Side-chain changes in a minibinder against PhnH

The target is the phosphonate C-P lyase system protein PhnH from Alphaproteobacteria.

Target sequence: MNEVLAPDGLSPGFTNPVFESQHTFRRVLDAMSRPGLLINLDADLSAPADGIDAAAAIALALLDFETPIYLSPVPEWAGLAQWLRFHCGCPIVENPGDAAFALVRVDAMPALDQFNSGDPKYPDRSATLIIVCPSLEGGDSLRLAGPGIADFRVIAPTGFDPAFWDDVRQDRSKFQLGIDLILTSDNHIVALPRSTRIALED

Starting binder sequence: HETRRERRKLAKLKKKMQKALRYLNELYDLVEEAAAQGDPDAAEDYDEEIEELREEFEELLEELLDDDDDD

Here is the predicted structure of the unmutated complex.
């Protein structure tokens, strides 16, 4: 008889959580302060699904028992909720509107308007979407401008429905409100804070 | 005991990291307001604060990591 799989099947989180969380966050903060810049998280993580090392590292660093998270309901991520509950203690929510964070696959996201864009009384209640893409290069070109960008920057993430970017522009038209995006692929990220203007490049 | 100390330190770190992201967005809002009012000097001042935020976070990390020598 072949070897029996381990009973819990749960992948480990960070080996040194304090060090690796701050290491990951330094790169997230760098990405958020320089929108559109391609950042390598260089996470050494055995995430419970393929291709999500950056997204999983961000979640391990940022989530706690007070940060509800929405997850794409895809078969390849079946163990992800248990993994996050164990390592972060975060609530898993089925309603996108209740989420502080979302970890979604680009082809399996709720409509953007289902998430919380915040309100003037509680502007810090807007959601942050961690979007897993097939690649952060080689897609349709997007021109970025706004705070943290000297002139403009171009990115070309793959996997997005072109209409998604119209939805993002509409979300960002709400004065000082909106959803932050962190695009990820394997160990790389590109951040698009709500203040970043995004347009298809001609 | 060390694991519990590490979990408490991690919890404090996570709250500080979440707060830093919210503050960054506040700075971005201020940059956009200054630009909309035609005040490019104020917009540049807030851009400099964004660079300083990263440095302030590094100092915070050093303090938090030094706090594990309480035994």
């Amino acid at each position: 008889m072949n070897e029996v799989l381990a009973p819990d099947g749960l992948s480990p989180g960070f080996t040194n959580p304090v060090f690796e969380s701050q290491h990951t966050f330094r790169r997230v903060l760098d990405a958020m302060s320089r929108p559109g810049l391609l950042i390598n998280l260089d996470a050494d993580l055995s995430a419970p699904a393929d291709g999500i090392d950056a997204a999983a590292a961000i979640a391990l660093a940022l989530l706690d028992f007070e940060t509800p998270i929405y997850l794409s309901p895809v078969p390849e991520w079946a163990g992800l909720a248990q993994w996050l509950r164990f390592h972060c203690g975060c609530p898993i929510v089925e309603n996108p509107g209740d989420a502080a964070f979302a970890l979604v696959r680009v082809d399996a996201m709720p409509a953007l308007d289902q998430f919380n864009s915040g309100d003037p009384k509680y502007p810090d209640r807007s959601a942050t979407l961690i979007i897993v893409c097939p690649s952060l290069e080689g897609g349709d070109s997007l021109r970025l401008a706004g705070p943290g960008i000297a002139d403009f920057r171009v990115i070309a993430p793959t996997g997005f429905d072109p209409a998604f970017w119209d939805d993002v522009r509409q979300d960002r038209s709400k004065f000082q409100l909106g959803i932050d995006l962190i695009l990820t692929s394997d160990n790389h990220i590109v951040a698009l804070p709500r203040s970043t203007r995004i347009a298809l490049e001609d | 005991h060390e694991t519990r100390r590490e979990r408490r330190k991690l919890a404090k770190l996570k709250k500080k990291m979440q707060k830093a992201l919210r503050y960054l967005n506040e700075l971005y809002d201020l940059v956009e307001e200054a630009a909309a009012q035609g005040d490019p000097d104020a917009a540049e001042d807030y851009d400099e604060e964004i660079e300083e935020l990263r440095e302030e976070f590094e100092e915070l990390l050093e303090e938090l990591l030094d706090d594990d020598d309480d035994d």

Every structure and shift in binding described here is a computational prediction, not an observation.

The first mutant carries L10->A, at a leucine in the binder's first helix that rests against target P17 and V18. Judged against the starting design, the incumbent for now, the change confers diminished predicted binding. Alanine only grazes those residues, so the likely cost is lost hydrophobic contact.

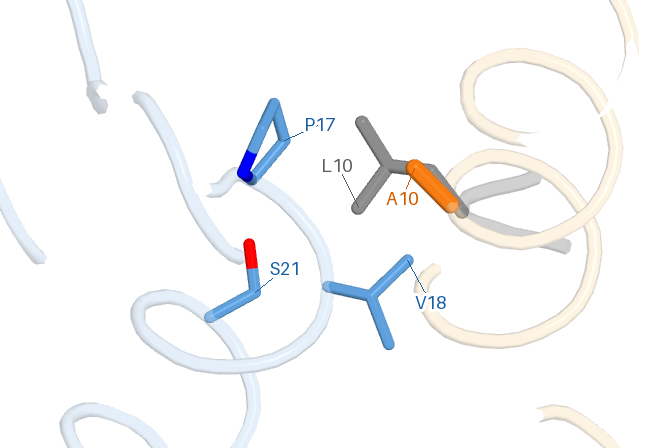
L10->A near target P17, V18 and S21, with the old side chain gray, the new one orange and target residues blue. Here and below, any dashes link polar atoms that lie close in one sampled model; only those that persist from model to model count as bonds in the text.

Further along that helix, L21->F replaces a leucine lying against target F25 and L62. In modelled binding, the result is a loss relative to the incumbent. The ring keeps target F25 and reaches V28, M32 and T128, but leaves L62, as does binder M17. The extra bulk may shift the helix at the expense of neighbouring contacts.

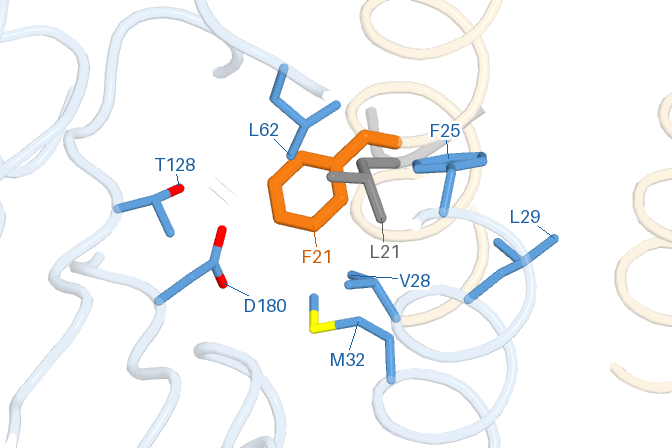
L21->F among target F25, V28, M32, L62 and T128.

The next mutant pairs N25->G with E33->Q in the first helix. Binder N25 hydrogen-bonds to target D180 and touches R194, while binder E33 only brushes target F175 and Q176. With both changes engineered in, the target is expected to find the binder a looser partner. Glutamine settles against target F175, but glycine gives up the hydrogen bond and may destabilize the helix. That is a plausible cause, though neither change is tested alone.

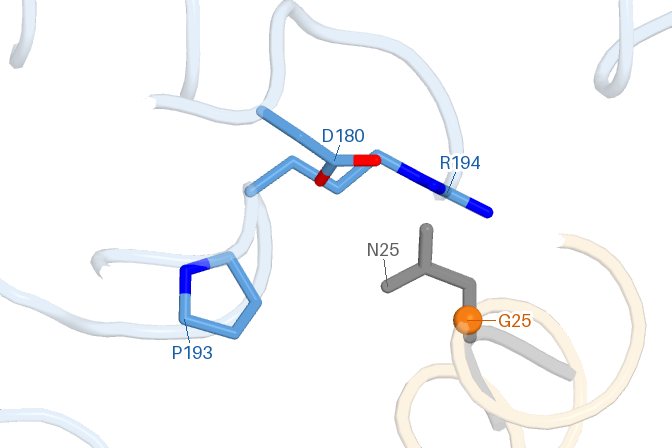
N25->G beside target D180, P193 and R194.

K14->F and L21->V also come together in the first helix. The lysine hydrogen-bonds to the backbone of target L60 and L63 and lies along A61 and L63, and the leucine meets target F25 and L62. The modelled complex suggests that the pair loosens binding greatly. The binder adopts a different pose, with its F14 against target F25, L62 and F101 and its V21 against target M32. Losing the lysine's backbone bonds while shrinking the leucine may remove what holds the helix in register.

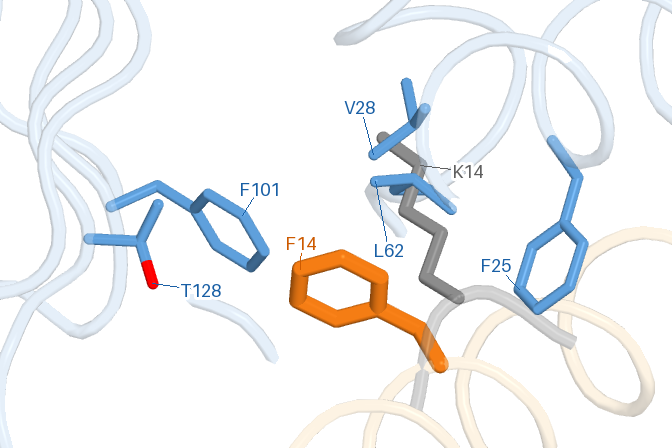
K14->F near target F25, L62 and F101, with the old binder laid onto the new pose.

D29->P replaces a first-helix aspartate that touches target Q176 and forms a salt bridge with R194. Relative to the incumbent, it seems to disfavor complex formation in the model. Proline contacts target F175 and Q176, but it cannot pair with the arginine and lacks the backbone amide hydrogen that a helix uses. Either shortcoming could account for the loss.

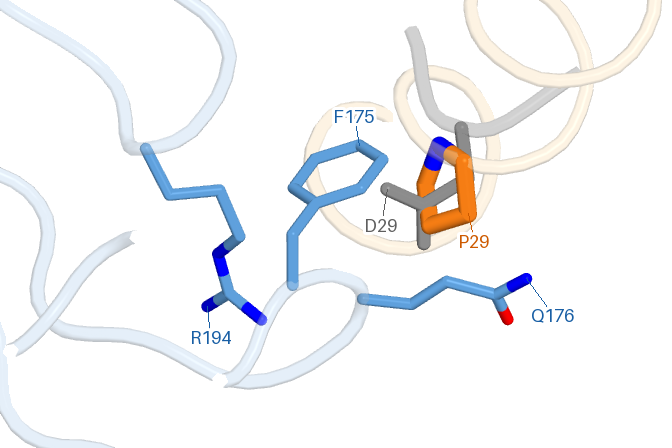
D29->P beside target F175, Q176 and R194.

Y28->H and L61->T alter one position in each helix. Binder Y28 hydrogen-bonds to the backbone of target M32 and S33 and lies against P147, P193 and S195, while binder L61 touches target Q22. The prediction classes this mutant as affinity-enhancing, and it becomes the incumbent. Histidine keeps target P147 and hydrogen-bonds to S195, and threonine still meets Q22. Binder N25 also gains a hydrogen bond to target R194, and binder L65 reaches target V18. Smaller side chains may let the helices seat better, but neither change can be credited alone.

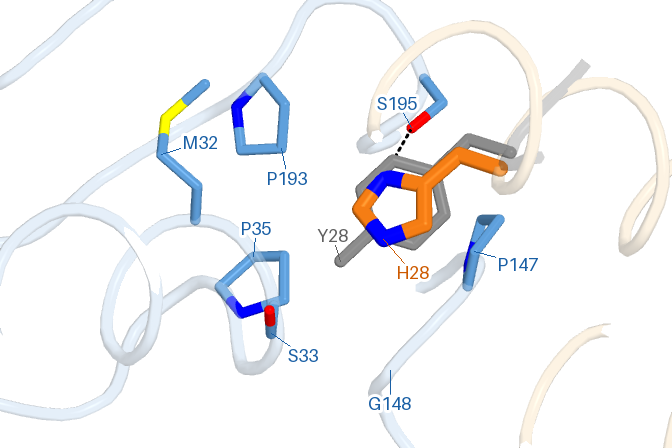
Y28->H among target M32, S33, P147, P193 and S195.

On that background, M17->N replaces a first-helix methionine nestled among target S21, F25, A61 and L62. Judged against the incumbent, it confers improved predicted binding and is carried forward. Asparagine stays against target F25 and hydrogen-bonds to Q22 and the backbone of A61. The site appears to offer polar partners that a short amide can satisfy and methionine leaves unused.

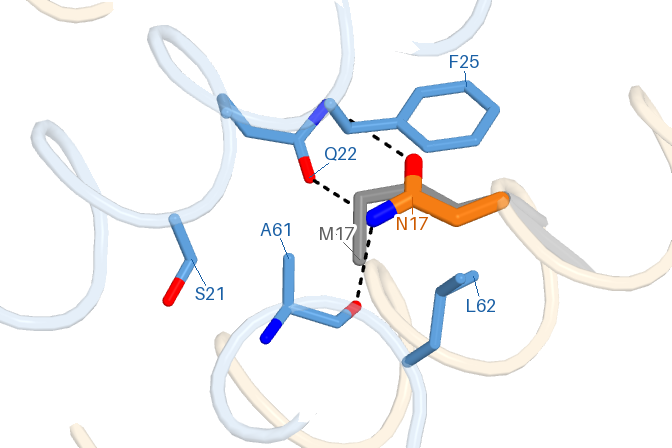
M17->N among target S21, Q22, F25, A61 and L62.

Q18->R and E32->Y are next, both in the first helix. The glutamine hydrogen-bonds to target D64 and the backbone of L62, and the glutamate touches target P147 and pairs with R197. Computed binding shows a loss relative to the incumbent. Arginine keeps the backbone bond and forms salt bridges with target D64 and E66, but binder K15 loses its own bridge to D64. Tyrosine lies against target P147, F175 and R197 with no charge to offer. The new salt bridges may fail to repay those surrendered.

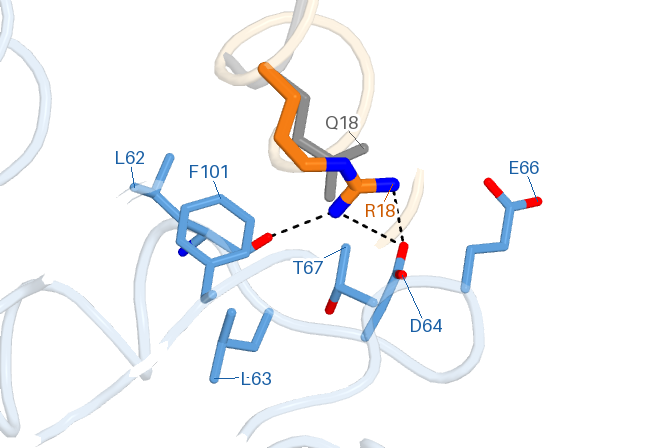
Q18->R near target L62, D64, E66, T67 and F101.

H28->Q exchanges the histidine that touches target P147 and hydrogen-bonds to S195. With this change, the target is predicted to find the binder an essentially unchanged partner, and histidine stays. Glutamine keeps target P147 and bonds to the backbone of M32 instead, which looks like an even trade.

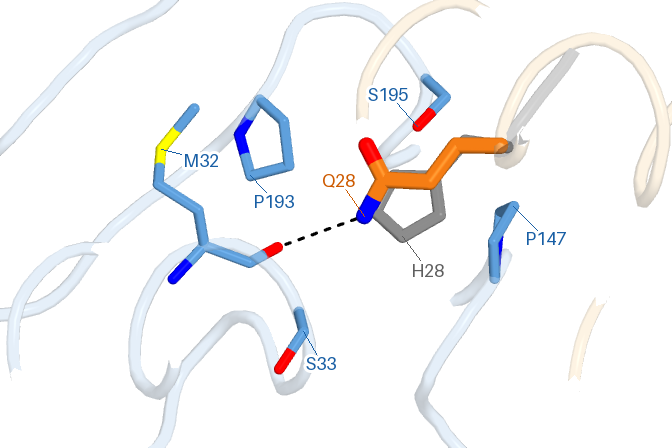
H28->Q near target M32, P147 and S195.

V31->G removes a first-helix side chain that leans on target P147. The modelled complex suggests that binding hardly changes, and the incumbent stands. Glycine makes no lasting contact, and binder N25 loses its hydrogen bond to target R194, so neither interaction seems decisive.

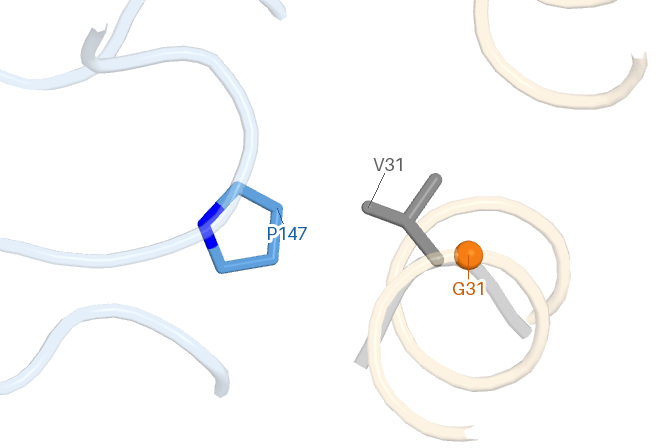
V31->G beside target P147.

H1->I and E32->Q combine a change at the binder's N-terminus, which has no stable target contact, with one at the glutamate that meets target P147 and R197. The pair seems to leave predicted complex formation about the same and is not kept. Isoleucine finds no partner, while glutamine retains target P147 and hydrogen-bonds to the backbone of S195. That bond may offset the missing salt bridge.

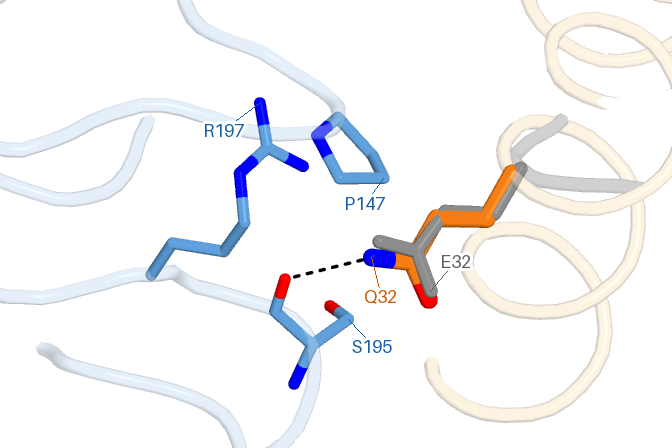
E32->Q near target P147, S195 and R197.

A20->V enlarges a first-helix alanine that sits against target F25. This mutant is classed as affinity-reducing in the prediction. Valine adds target L29, but binder L24 loses target S33 and binder L64 loses target Q22. A beta-branched residue may crowd this spot, and it also suits a helix less well than alanine.

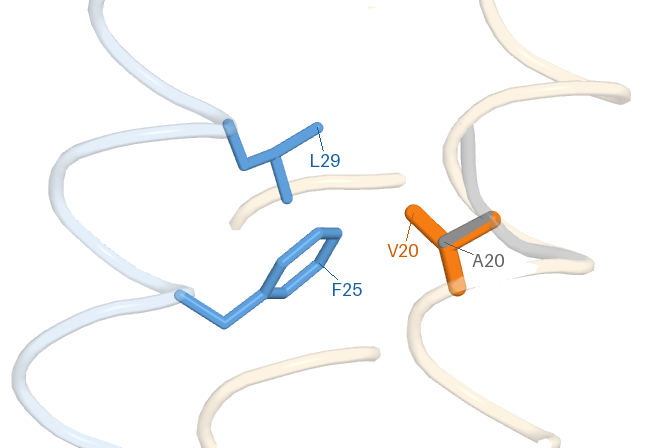
A20->V against target F25 and L29.

E32->Y returns alongside F57->Y. The glutamate touches target P147 and pairs with R197, and the second-helix phenylalanine covers target F25 and L29. Judged against the incumbent, the pair confers diminished computed binding. Binder Y32 again meets target P147, F175 and R197, and binder Y57 adds target Q22 and R26. However, the R197 salt bridge goes, as do the hydrogen bonds from binder N17 to target Q22 and binder N25 to target R194. Broader contact apparently does not make up for these polar losses.

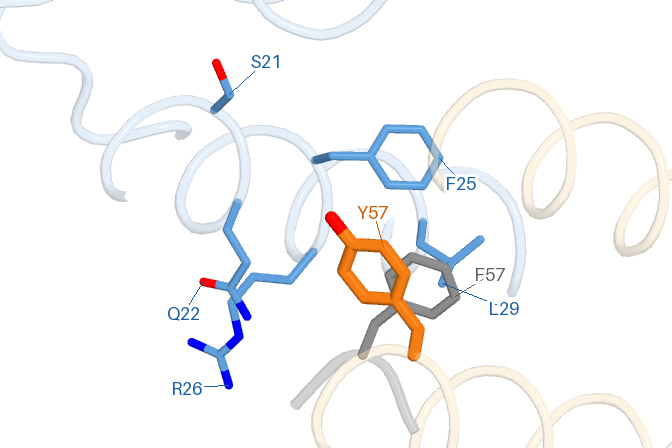
F57->Y among target Q22, F25, R26 and L29.

R54->H alters a second-helix arginine that forms a salt bridge with target D30, touches S33 and sits near the like-charged R34. For modelled binding, the result is rough parity with the incumbent, which is retained. Histidine contacts target L29 and D30 and hydrogen-bonds to S33. These contacts, with less charge repulsion, may balance the lost bridge.

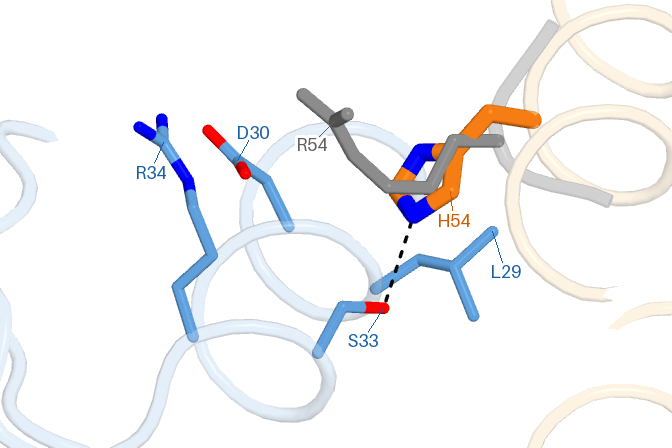
R54->H near target L29, D30, S33 and R34.

E2->A changes a residue in the binder's N-terminal loop that has no persistent contact with the target. With alanine engineered in, the target is expected to find the binder much the same partner, and the change is not adopted. Alanine also stays clear, consistent with a position outside the interface.

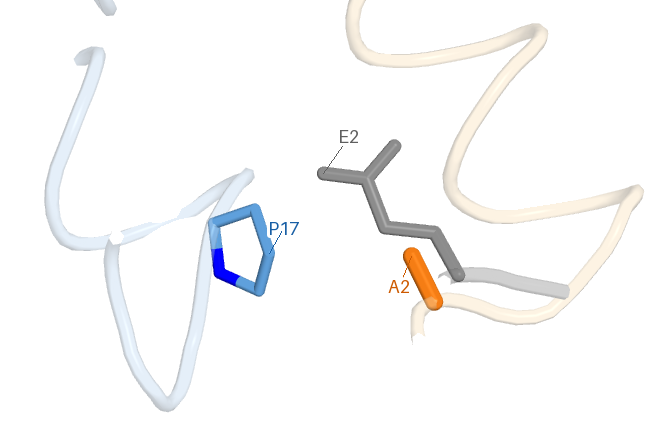
E2->A with target P17.

L21->F is now combined with R22->G. The leucine lies against target F25 and L62, and the adjacent arginine touches target D124. The modelled complex suggests that the pair loosens binding versus the incumbent. Phenylalanine meets target F25, V28, M32, T128 and I182 but again leaves L62, and glycine holds no contact. Binder N17 and N25 lose their hydrogen bonds to target Q22 and R194, respectively. This fits the earlier suggestion that the ring displaces its neighbours, though glycine may contribute.

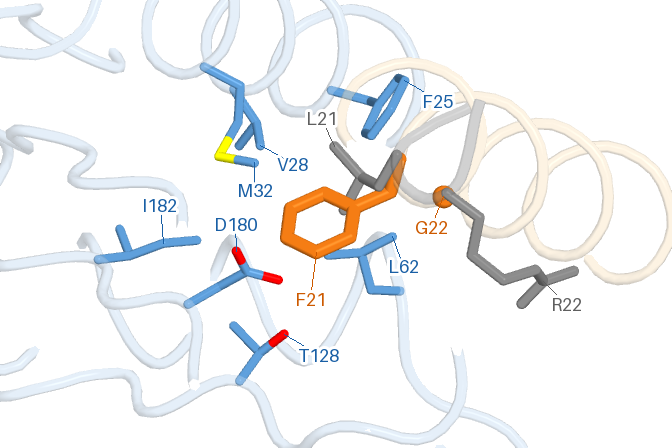
L21->F and R22->G with target F25, V28, M32, L62, T128 and I182.

A35->I replaces a first-helix alanine that makes no regular contact with the target. It seems to leave predicted complex formation largely unaffected, so alanine remains. Isoleucine does not engage the target either, and its added hydrophobic surface presumably goes unused.

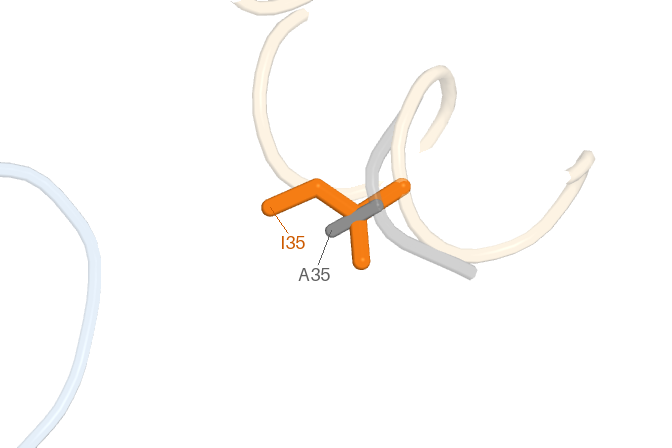
A35->I, with no target residue close enough to be drawn.

H28->N puts a short amide in place of the histidine that meets target P147 and bonds to S195. The predicted classification is affinity-reducing. Asparagine preserves both interactions, so its own contacts do not explain the result. The cause may lie elsewhere, since binder K9 leaves target V18, binder F57 leaves target L29, and binder N25 loses its bond to target R194, although binder Y46 gains contacts.

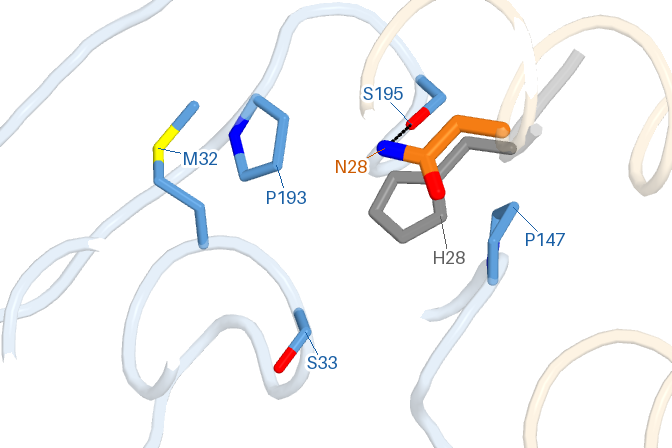
H28->N near target M32, S33, P147 and S195.

The best design overall carries M17->N, Y28->H and L61->T, and its predicted binding is far better than that of the starting design.

Final binder sequence: HETRRERRKLAKLKKKNQKALRYLNELHDLVEEAAAQGDPDAAEDYDEEIEELREEFEELTEELLDDDDDD

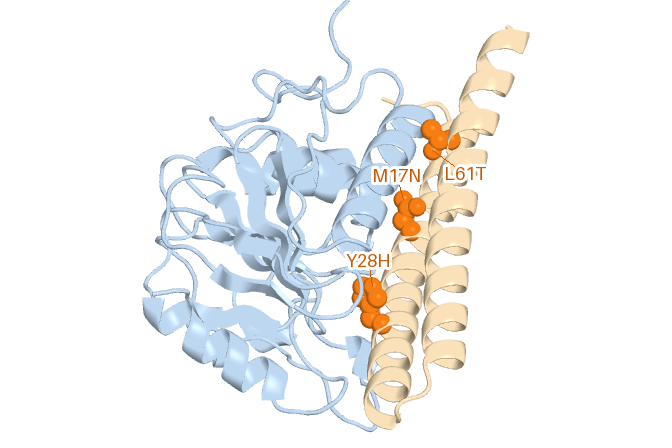
The final complex, with the target pale blue, the binder pale orange and the side chains that differ from the start as orange spheres.

The predictions favor a first helix that combines modestly sized hydrophobic residues with well-placed polar ones. Around target F25, they prefer alanine at binder position 20, leucine at 21 and asparagine at 17, the only change shown to help by itself. In the confidently modelled final interface, binder K14, N17 and Q18 hydrogen-bond to the target backbone from L60 to L63, and binder K15 pairs with target D64 and E66. Further along, binder N25 bonds to target D180 and R194, and binder D29 pairs with R194. Histidine or glutamine suits binder position 28, beside target P147.

On the second helix, binder F57 covers target F25 and L29, binder E58 pairs with target R26, and binder T61, favored jointly with H28, ends up against target F19. Binder L10 is better left large enough to reach target P17, whereas binder positions 1, 2, 31, 35 and 54 tolerate the changes tried, and 32 accepts glutamine.

The predictions disfavor extra bulk at binder positions 20 and 21, asparagine at 28 and proline at 29. They also disfavor the combinations that remove binder K14, put glycine at 22 or 25, or pair tyrosine at 32 with arginine at 18 or tyrosine at 57. Larger side chains that touch more of PhnH repeatedly fare worse in the model when their neighbours lose contacts in exchange.